Student: The target is the CRISPR-associated endoribonuclease Cas2 from Desulfurella: MTKNYVVIYDITDSKNRYKIARFLFEYGIRTQYSVFEVEVKNSQFNKFIGLLGRKIKKPADKIYIYQLDKNNLKNIQRIGNYENSVIFDFFV

The starting nanobody, numbered sequentially along its chain, is: QVQLQESGGGLVQAGGSLRLSCAASGSDLDSYITTWYRQAPGKQREWVATMFRSQLRIYASSVEGRFTLSRDNAKNTVYLQMNSLKPEDTAVYYCNLSRSRAGYWGQGTQVTVSS

Predicted starting complex, target first:
């Protein structure tokens, strides 16, 4: 069984920001520069949280995770859909 | 090693339909997040739709109600059914399978919608 989340982060170090984004791409899509919409298995959620926390420098860095049920995620109004992020790696 | 083959593009009149396919070999599709993107000449790449591993589907507002994702696990293929096509849907459509940063991409399939 899985749950869905919106993950929002504010991370000052660019290397750590990259590591967070790279990690989150396993679970979902980036919908804004520092926002992901993700799906995580219930059995993996504690590990997911722990791994995210190890990638930031507290207390300055922040990661907020908002759980949404699947209906709420489907009903998000998404205005604007041009990808404004760095190009995905086309070579792999 | 996962390889992707996109197909199903072509020329269609406005209001018409096409079904794009993203066929994978080397790994089961149900372990990946599948995303369709599109890119028209001179424009930024555009997110179109995503299917999570659970088959939960989310769509860009510009295509919601007209495009539908589905998956056939027996054929290891994800489909993008595109109905009520408009000239602004003209683009190269790319399938992406993601489980890490690297992801896997197909070569793209051209969709051209004439008015």
């Amino acid at each position: 069984m899985t749950k869905n989340y919106v993950v929002i982060y504010d991370i000052t170090d660019s290397k750590n920001r990259y590591k967070i984004a790279r990690f989150l791409f396993e679970y979902g899509i980036r919908t804004q520069y520092s926002v992901f919409e993700v799906e995580v298995k219930n059995s993996q959620f504690n590990k997911f949280i722990g791994l995210l926390g190890r990638k930031i420098k507290k207390p300055a860095d922040k990661i907020y995770i908002y759980q949404l049920d699947k209906n709420n995620l489907k009903n998000i109004q998404r205005i604007g859909n041009y990808e404004n992020s760095v190009i995905f790696d086309f070579f792999v | 090693q996962v390889q992707l083959q996109e197909s199903g593009g072509g020329l269609v009149q406005a209001g018409g339909s096409l079904r794009l396919s993203c066929a994978a070999s080397g790994s089961d599709l149900d372990s990946y997040i599948t995303t369709w993107y599109r890119q028209a000449p001179g424009k930024q790449r555009e997110w179109v739709a995503t299917m999570f591993r659970s088959q939960l589907r989310i769509y860009a507002s510009s295509v919601e109600g007209r495009f539908t994702l589905s998956r056939d696990n027996a054929k290891n293929t994800v489909y993008l059914q595109m109905n009520s096509l408009k000239p602004e849907d003209t683009a190269v459509y790319y399938c992406n399978l993601s489980r890490s940063r690297a992801g896997y991409w197909g070569q793209g399939t051209q969709v051209t919608v004439s008015s």

All structures and outcomes here come from comparing computed models, not from measurements.

Would you be able to tell me whether Ser54→Glu in the binder's CDR2 damages the interface?

Tutor: Yes, binding likely suffers badly. Ser54 hydrogen-bonds to target Glu39 through both its backbone and its side chain, whereas the variant has no reliable docked position. A glutamate would put one negative charge beside another, which may be the trouble. The starting design remains the current lead.

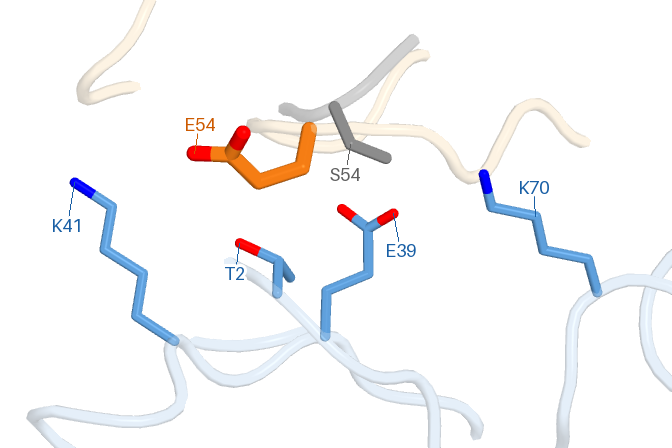
Ser54→Glu, with the old side chain in gray, the new one in orange, and target Thr2, Glu39, Lys41 and Lys70 in blue. In every panel, a dashed line is a polar contact in that particular model; the description keeps to bonds found in a majority of the models.

Student: Is the variant with Ile33→Ala, Ser54→Val and Gln55→Gly better, worse or the same as the current lead?

Tutor: Much worse, by prediction. Ile33 in CDR1 rests against target Tyr27 and Gly28, and alanine has less reach. Valine lacks the hydroxyl that bonds to target Glu39, while binder Gln55 has no consistent partner to lose. The complex becomes uncertain, and no single change can be blamed.

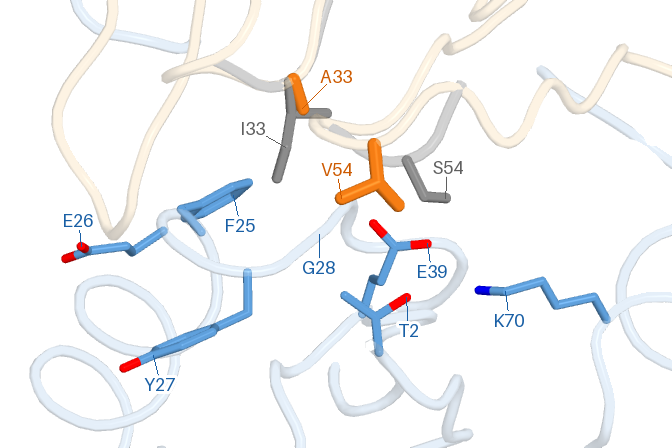
Ser54→Val and Ile33→Ala, laid onto the earlier pose, with target Tyr27, Gly28 and Glu39.

Student: Does Leu56→Asp with Ser98→Trp reduce binding?

Tutor: Yes, predicted binding falls sharply, with no dependable arrangement left. Leu56 in CDR2 lies against target Lys70, Leu73 and Lys74, and Ser98 in CDR3 hydrogen-bonds to the backbone of target Phe25. Aspartate might seem suited to lysines, but it gives up nonpolar packing. Tryptophan may also be too bulky for the serine's place.

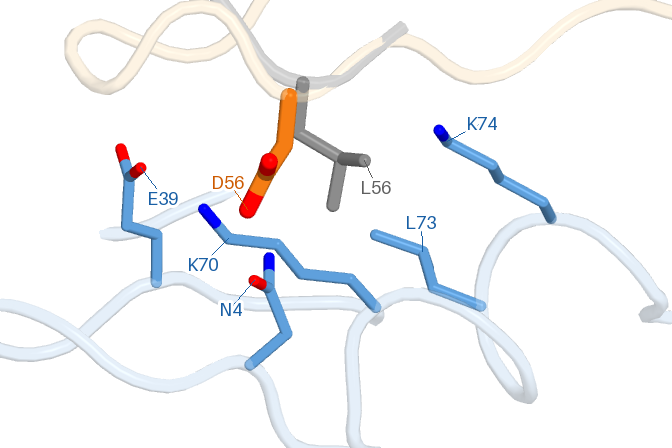
Leu56→Asp with target Lys70, Leu73 and Lys74.

Student: In the model, does Phe52→Lys tighten or loosen the complex?

Tutor: It loosens it greatly. This CDR2 ring sits against target Glu37, Val38, Glu39 and Leu73, and with lysine the binder finds no convincing placement. Despite the two acids, the patch seems to need a broad nonpolar face more than a positive charge.

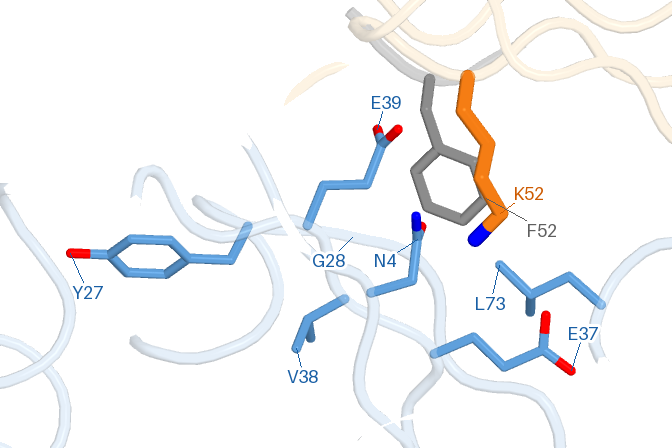
Phe52→Lys with target Glu37, Val38, Glu39 and Leu73.

Student: Do Thr35→Asp, Ser98→Tyr and Tyr104→Asn together damage the interface?

Tutor: Yes, binding likely suffers severely. Thr35 in CDR1 only grazes target Ile29, binder Ser98 bonds to the target's Phe25 backbone, and Tyr104 in CDR3 makes no lasting contact. A charge beside isoleucine or a large ring replacing serine could each hurt, but the structure is too uncertain to tell.

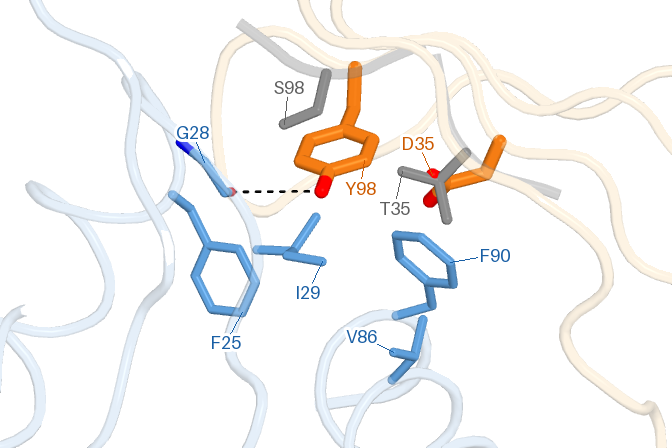
Ser98→Tyr and Thr35→Asp with target Phe25, Ile29 and Phe90.

Student: How does the variant with Arg53→Lys, Ser54→Val and Ile58→Leu compare with the current lead?

Tutor: It is predicted to be about the same, so it isn't kept. In CDR2, Lys53 retains arginine's hydrogen bond to the backbone of target Glu26 and adds a salt bridge to that residue. Val54 keeps the backbone bond to target Glu39 and trades the hydroxyl bond for packing against it and target Thr2. However, Leu58 only brushes the target where isoleucine lay against its Leu73 and Arg78, and framework Gln44 and Trp47 lose packing. The gains and losses appear to cancel.

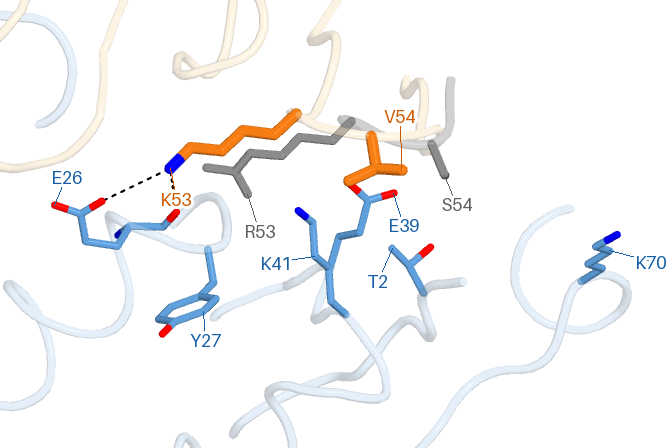
Ser54→Val and Arg53→Lys with target Thr2, Glu26 and Glu39.

Student: Does Ile33→Glu with Phe52→His reduce binding?

Tutor: Yes, a large drop is expected, and no clear complex emerges. Binder Ile33 covers target Tyr27 and Gly28, and binder Phe52 covers the target strand from Glu37 to Glu39. Both replacements are more polar, which probably suits these surfaces poorly, though their effects can't be separated.

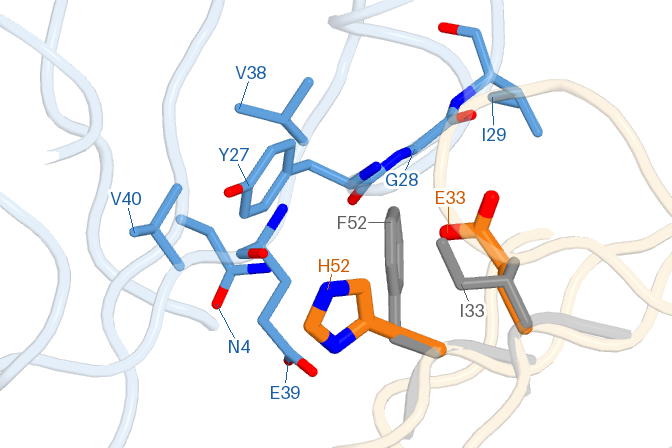
Phe52→His and Ile33→Glu, laid onto the earlier pose, with target Tyr27, Gly28, Val38 and Glu39.

Student: Does Ser54→Val alone tighten or loosen the modelled complex?

Tutor: It loosens it greatly, leaving no trustworthy binding position. Losing the hydroxyl bond to target Glu39 is a plausible cost. Yet the same valine is tolerated alongside Arg53→Lys and Ile58→Leu, so one or both of those apparently compensate.

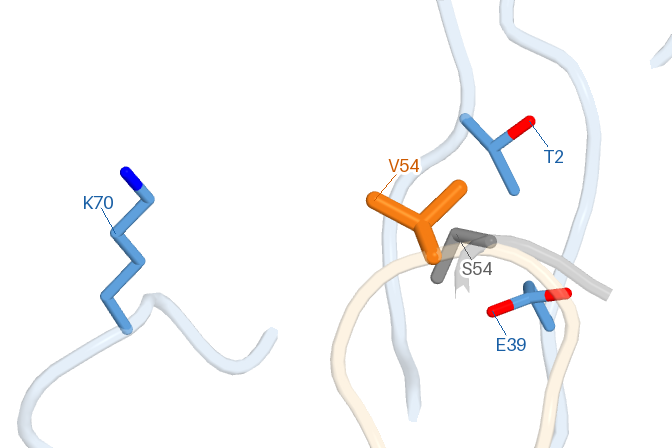
Ser54→Val with target Thr2, Glu39 and Lys70.

Student: Can you tell me whether Arg101→Met damages the interface?

Tutor: No, it likely benefits binding. Arg101 in CDR3 sits near target Arg22, positive against positive. Methionine is neutral and makes no consistent contact here, so the gain probably comes from relieving repulsion. Elsewhere, binder Ser61 replaces binder Ile58 in packing against target Arg78, and binder Gln44 leaves target Tyr82. This variant becomes the current lead.

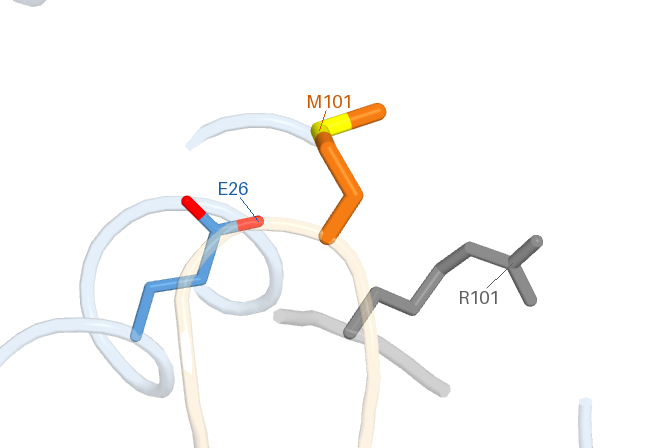
Arg101→Met, with the old binder laid onto the new pose and target Glu26 drawn.

Student: Is Ser100→Gly better, worse or the same?

Tutor: Worse, in the prediction. Ser100 in CDR3 skims target Glu26, and glycine gains a backbone hydrogen bond to it. But two other bonds disappear, from binder Ser98 to the target's Phe25 backbone and from binder Glu46 to target Asn81, which may outweigh the gain.

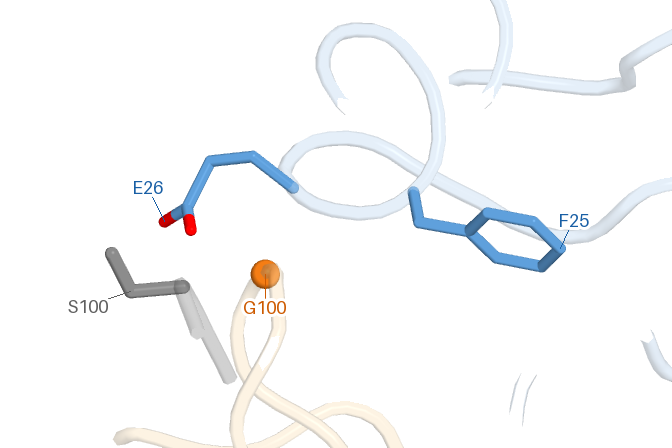
Ser100→Gly, with the old binder laid onto the new pose, beside target Phe25 and Glu26.

Student: Does Ser54→Val with Ser98→Ala reduce binding?

Tutor: Yes, computed binding drops steeply, and the binder's placement becomes unclear. Each change removes a hydroxyl that bonds to the target, at Glu39 and the Phe25 backbone respectively. Valine alone is very costly in the starting design, so this says little about alanine.

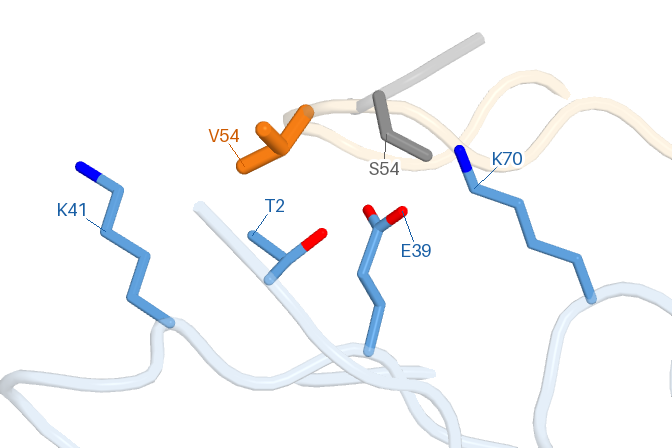
Ser54→Val with target Thr2, Glu39, Lys41 and Lys70.

Student: In the model, do Phe52→Leu, Ile58→Thr and Ser98→Ala tighten or loosen the complex?

Tutor: They loosen it drastically. Leucine offers less surface than the ring to the target's Glu37 to Glu39 strand, threonine is smaller and more polar than the isoleucine touching target Leu73, and alanine lacks serine's hydroxyl. With no settled structure to inspect, all three remain suspects.

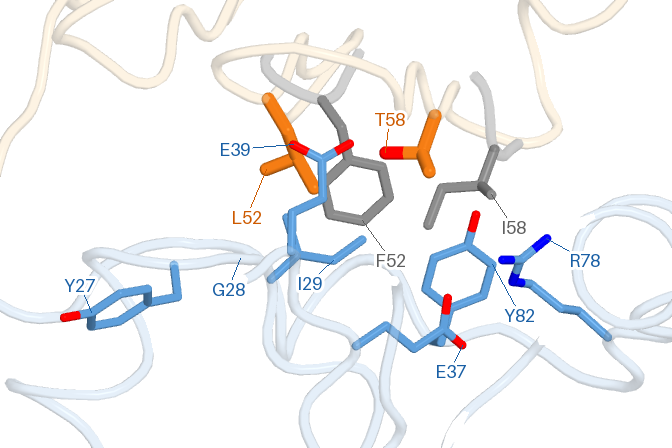
Phe52→Leu and Ile58→Thr with target Ile29, Glu37, Glu39 and Arg78.

Student: Would Ser54→Phe damage the interface?

Tutor: Yes, binding likely suffers. The ring lies against target Thr2, Glu39 and Lys41, and the backbone bond to Glu39 survives, though the hydroxyl bond goes. The binder also shifts. Its Gln55 gains hydrogen bonds, but its Ile33, Glu46 and Trp47 lose interactions with target Tyr27, Asn81 and Ile29 respectively. Accommodating the ring seems to cost more than it earns here.

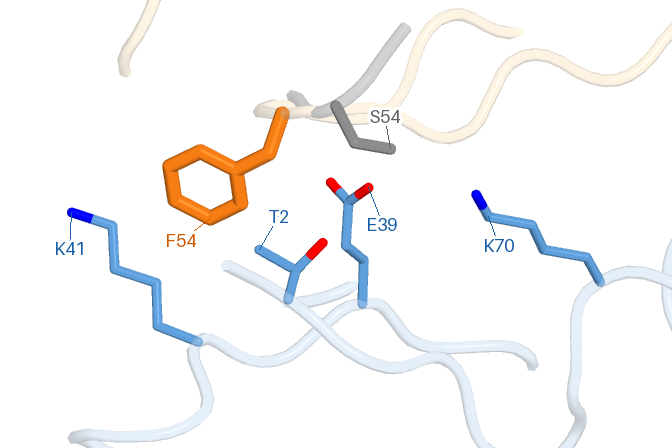
Ser54→Phe with target Thr2, Glu39 and Lys41.

Student: Is the variant with Arg57→Ala, Tyr59→Asp and Ser100→Gly better, worse or the same as the current lead?

Tutor: Better, by prediction, and all three changes carry forward. Where serine made only slight contact, binder Gly100 forms backbone hydrogen bonds with target Phe25 and Glu26, although binder Ser98 loses its bond to Phe25. Binder Arg53 gains a salt bridge to target Glu26. In CDR2, position 57 grazes target Lys74 before and after, and Asp59 loses tyrosine's backbone bond to target Arg78. Both changes make the binder less positive near basic target residues, which may help. Glycine alone does worse, so the credit goes to the combination.

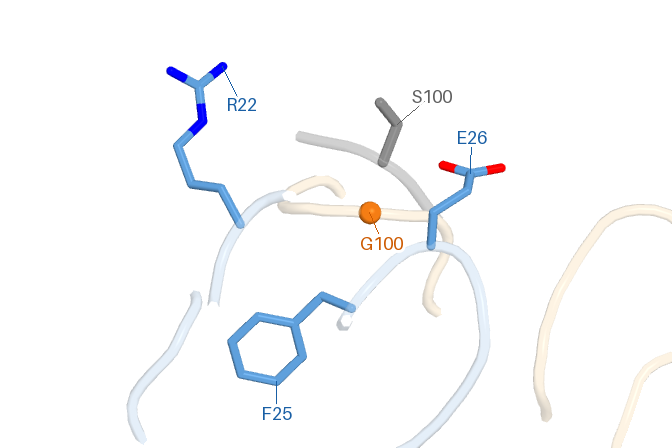
Ser100→Gly, with the old binder laid onto the new pose, beside target Arg22, Phe25 and Glu26.

Student: Do Phe52→Leu, Ile58→Arg and Asp59→Trp reduce binding?

Tutor: Yes, the predicted loss is large. Binder Leu52 touches target Gly28 and Glu39 but gives up Glu37 and Val38. Binder Arg58 swaps packing against target Leu73 for a bond to its backbone and a salt bridge to target Glu37, but approaches the target's positive Arg78. Binder Trp59 restores a backbone bond to that arginine, while binder Trp47 and Ser61 lose their hold on it. Lost packing and repulsion may outweigh the new polar contacts.

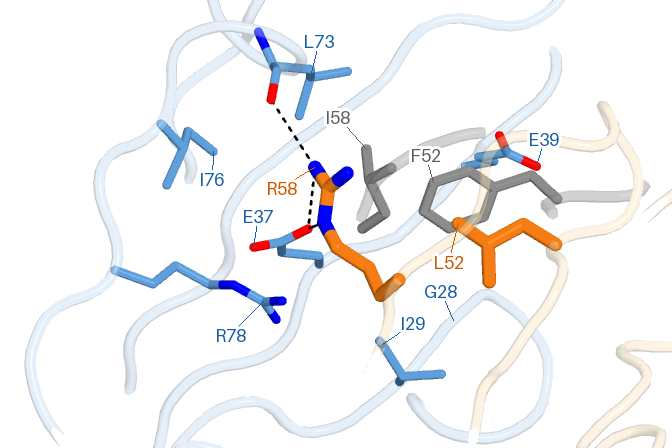
Phe52→Leu and Ile58→Arg with target Gly28, Glu37, Glu39, Leu73 and Arg78.

Student: Does Leu56→Trp tighten or loosen the modelled complex?

Tutor: It loosens it. Leu56 in the current lead touches target Lys70 and Lys74, and tryptophan keeps both and adds Leu73. Other contacts are gained too, so the contacts don't explain this result.

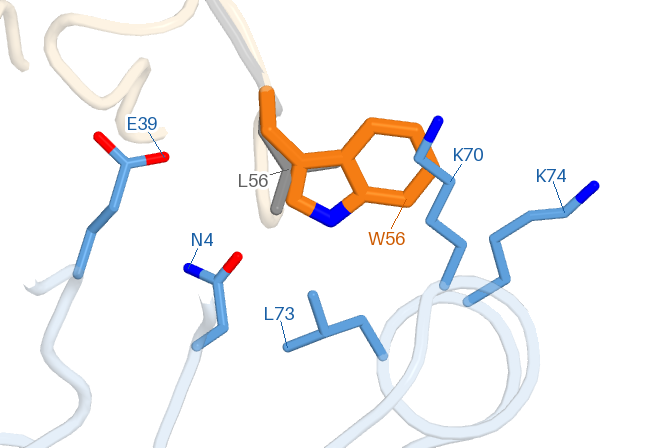
Leu56→Trp with target Lys70, Leu73 and Lys74.

Student: Could you tell me whether Ser54→Phe with Leu56→Ala damages the interface?

Tutor: No, it likely benefits binding, and both changes are kept. Binder Phe54 again trades the hydroxyl bond for packing against target Thr2, Glu39 and Lys41. Ala56 gives up leucine's contacts with target Lys70 and Lys74, but now the backbones of binder residues 53, 54 and 56 all hydrogen-bond to target Glu39. Binder Arg53 releases target Glu26, and binder Ile33 leaves target Tyr27. A smaller neighbour may let the loop settle around the ring. Still, the earlier Phe54 variant also lacks the changes at 57, 59 and 100, so alanine's role isn't isolated.

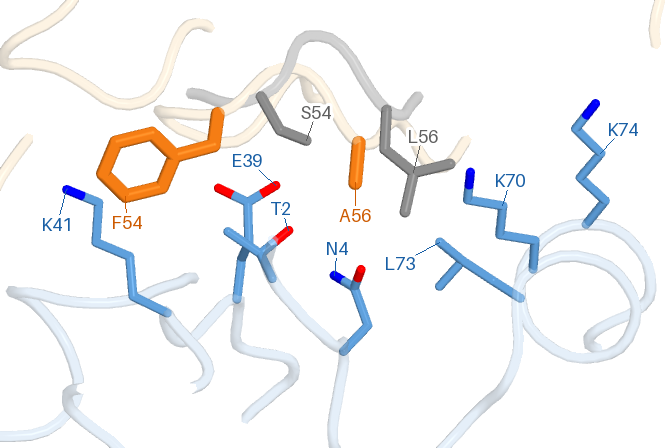
Ser54→Phe and Leu56→Ala with target Thr2, Glu39, Lys41, Lys70 and Lys74.

Student: Which design is best overall?

Tutor: This last one, carrying Ser54→Phe, Leu56→Ala, Arg57→Ala, Tyr59→Asp, Ser100→Gly and Arg101→Met. It is predicted to bind far better than the start, with a confidently modelled interface. Its sequence is: QVQLQESGGGLVQAGGSLRLSCAASGSDLDSYITTWYRQAPGKQREWVATMFRFQAAIDASSVEGRFTLSRDNAKNTVYLQMNSLKPEDTAVYYCNLSRGMAGYWGQGTQVTVSS

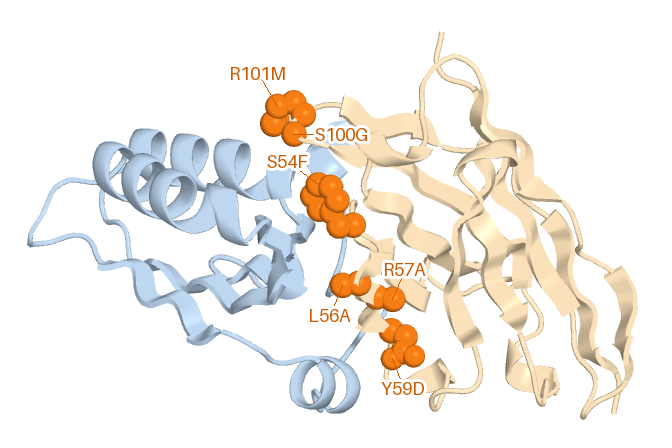
The whole final complex, with the target pale blue, the binder pale orange and the side chains that differ from the start as orange spheres.

Student: So what does this target want from a binder?

Tutor: The predictions favor a CDR2 that covers the target's Glu37 to Glu39 strand with Phe52 and offers backbone hydrogen bonds to Glu39. Binder position 54 suits serine, or phenylalanine in the final setting with a small Ala56. Around these, binder Ile33, Trp47, Thr50 and Ile58 supply packing, though none is tested alone. In CDR3, the models prefer neutral Met101, which ends up against target Arg22 and Phe90. They also accept Gly100 on the target's Phe25 backbone when binder Ala57 and Asp59 accompany it.

They disfavor like charges, such as glutamate at 54 near target Glu39 or arginine at 101 near target Arg22, and also tryptophan at 56. Every variant replacing binder Phe52, Ile33 or Ser98 fares far worse, although only Phe52 is ever changed on its own.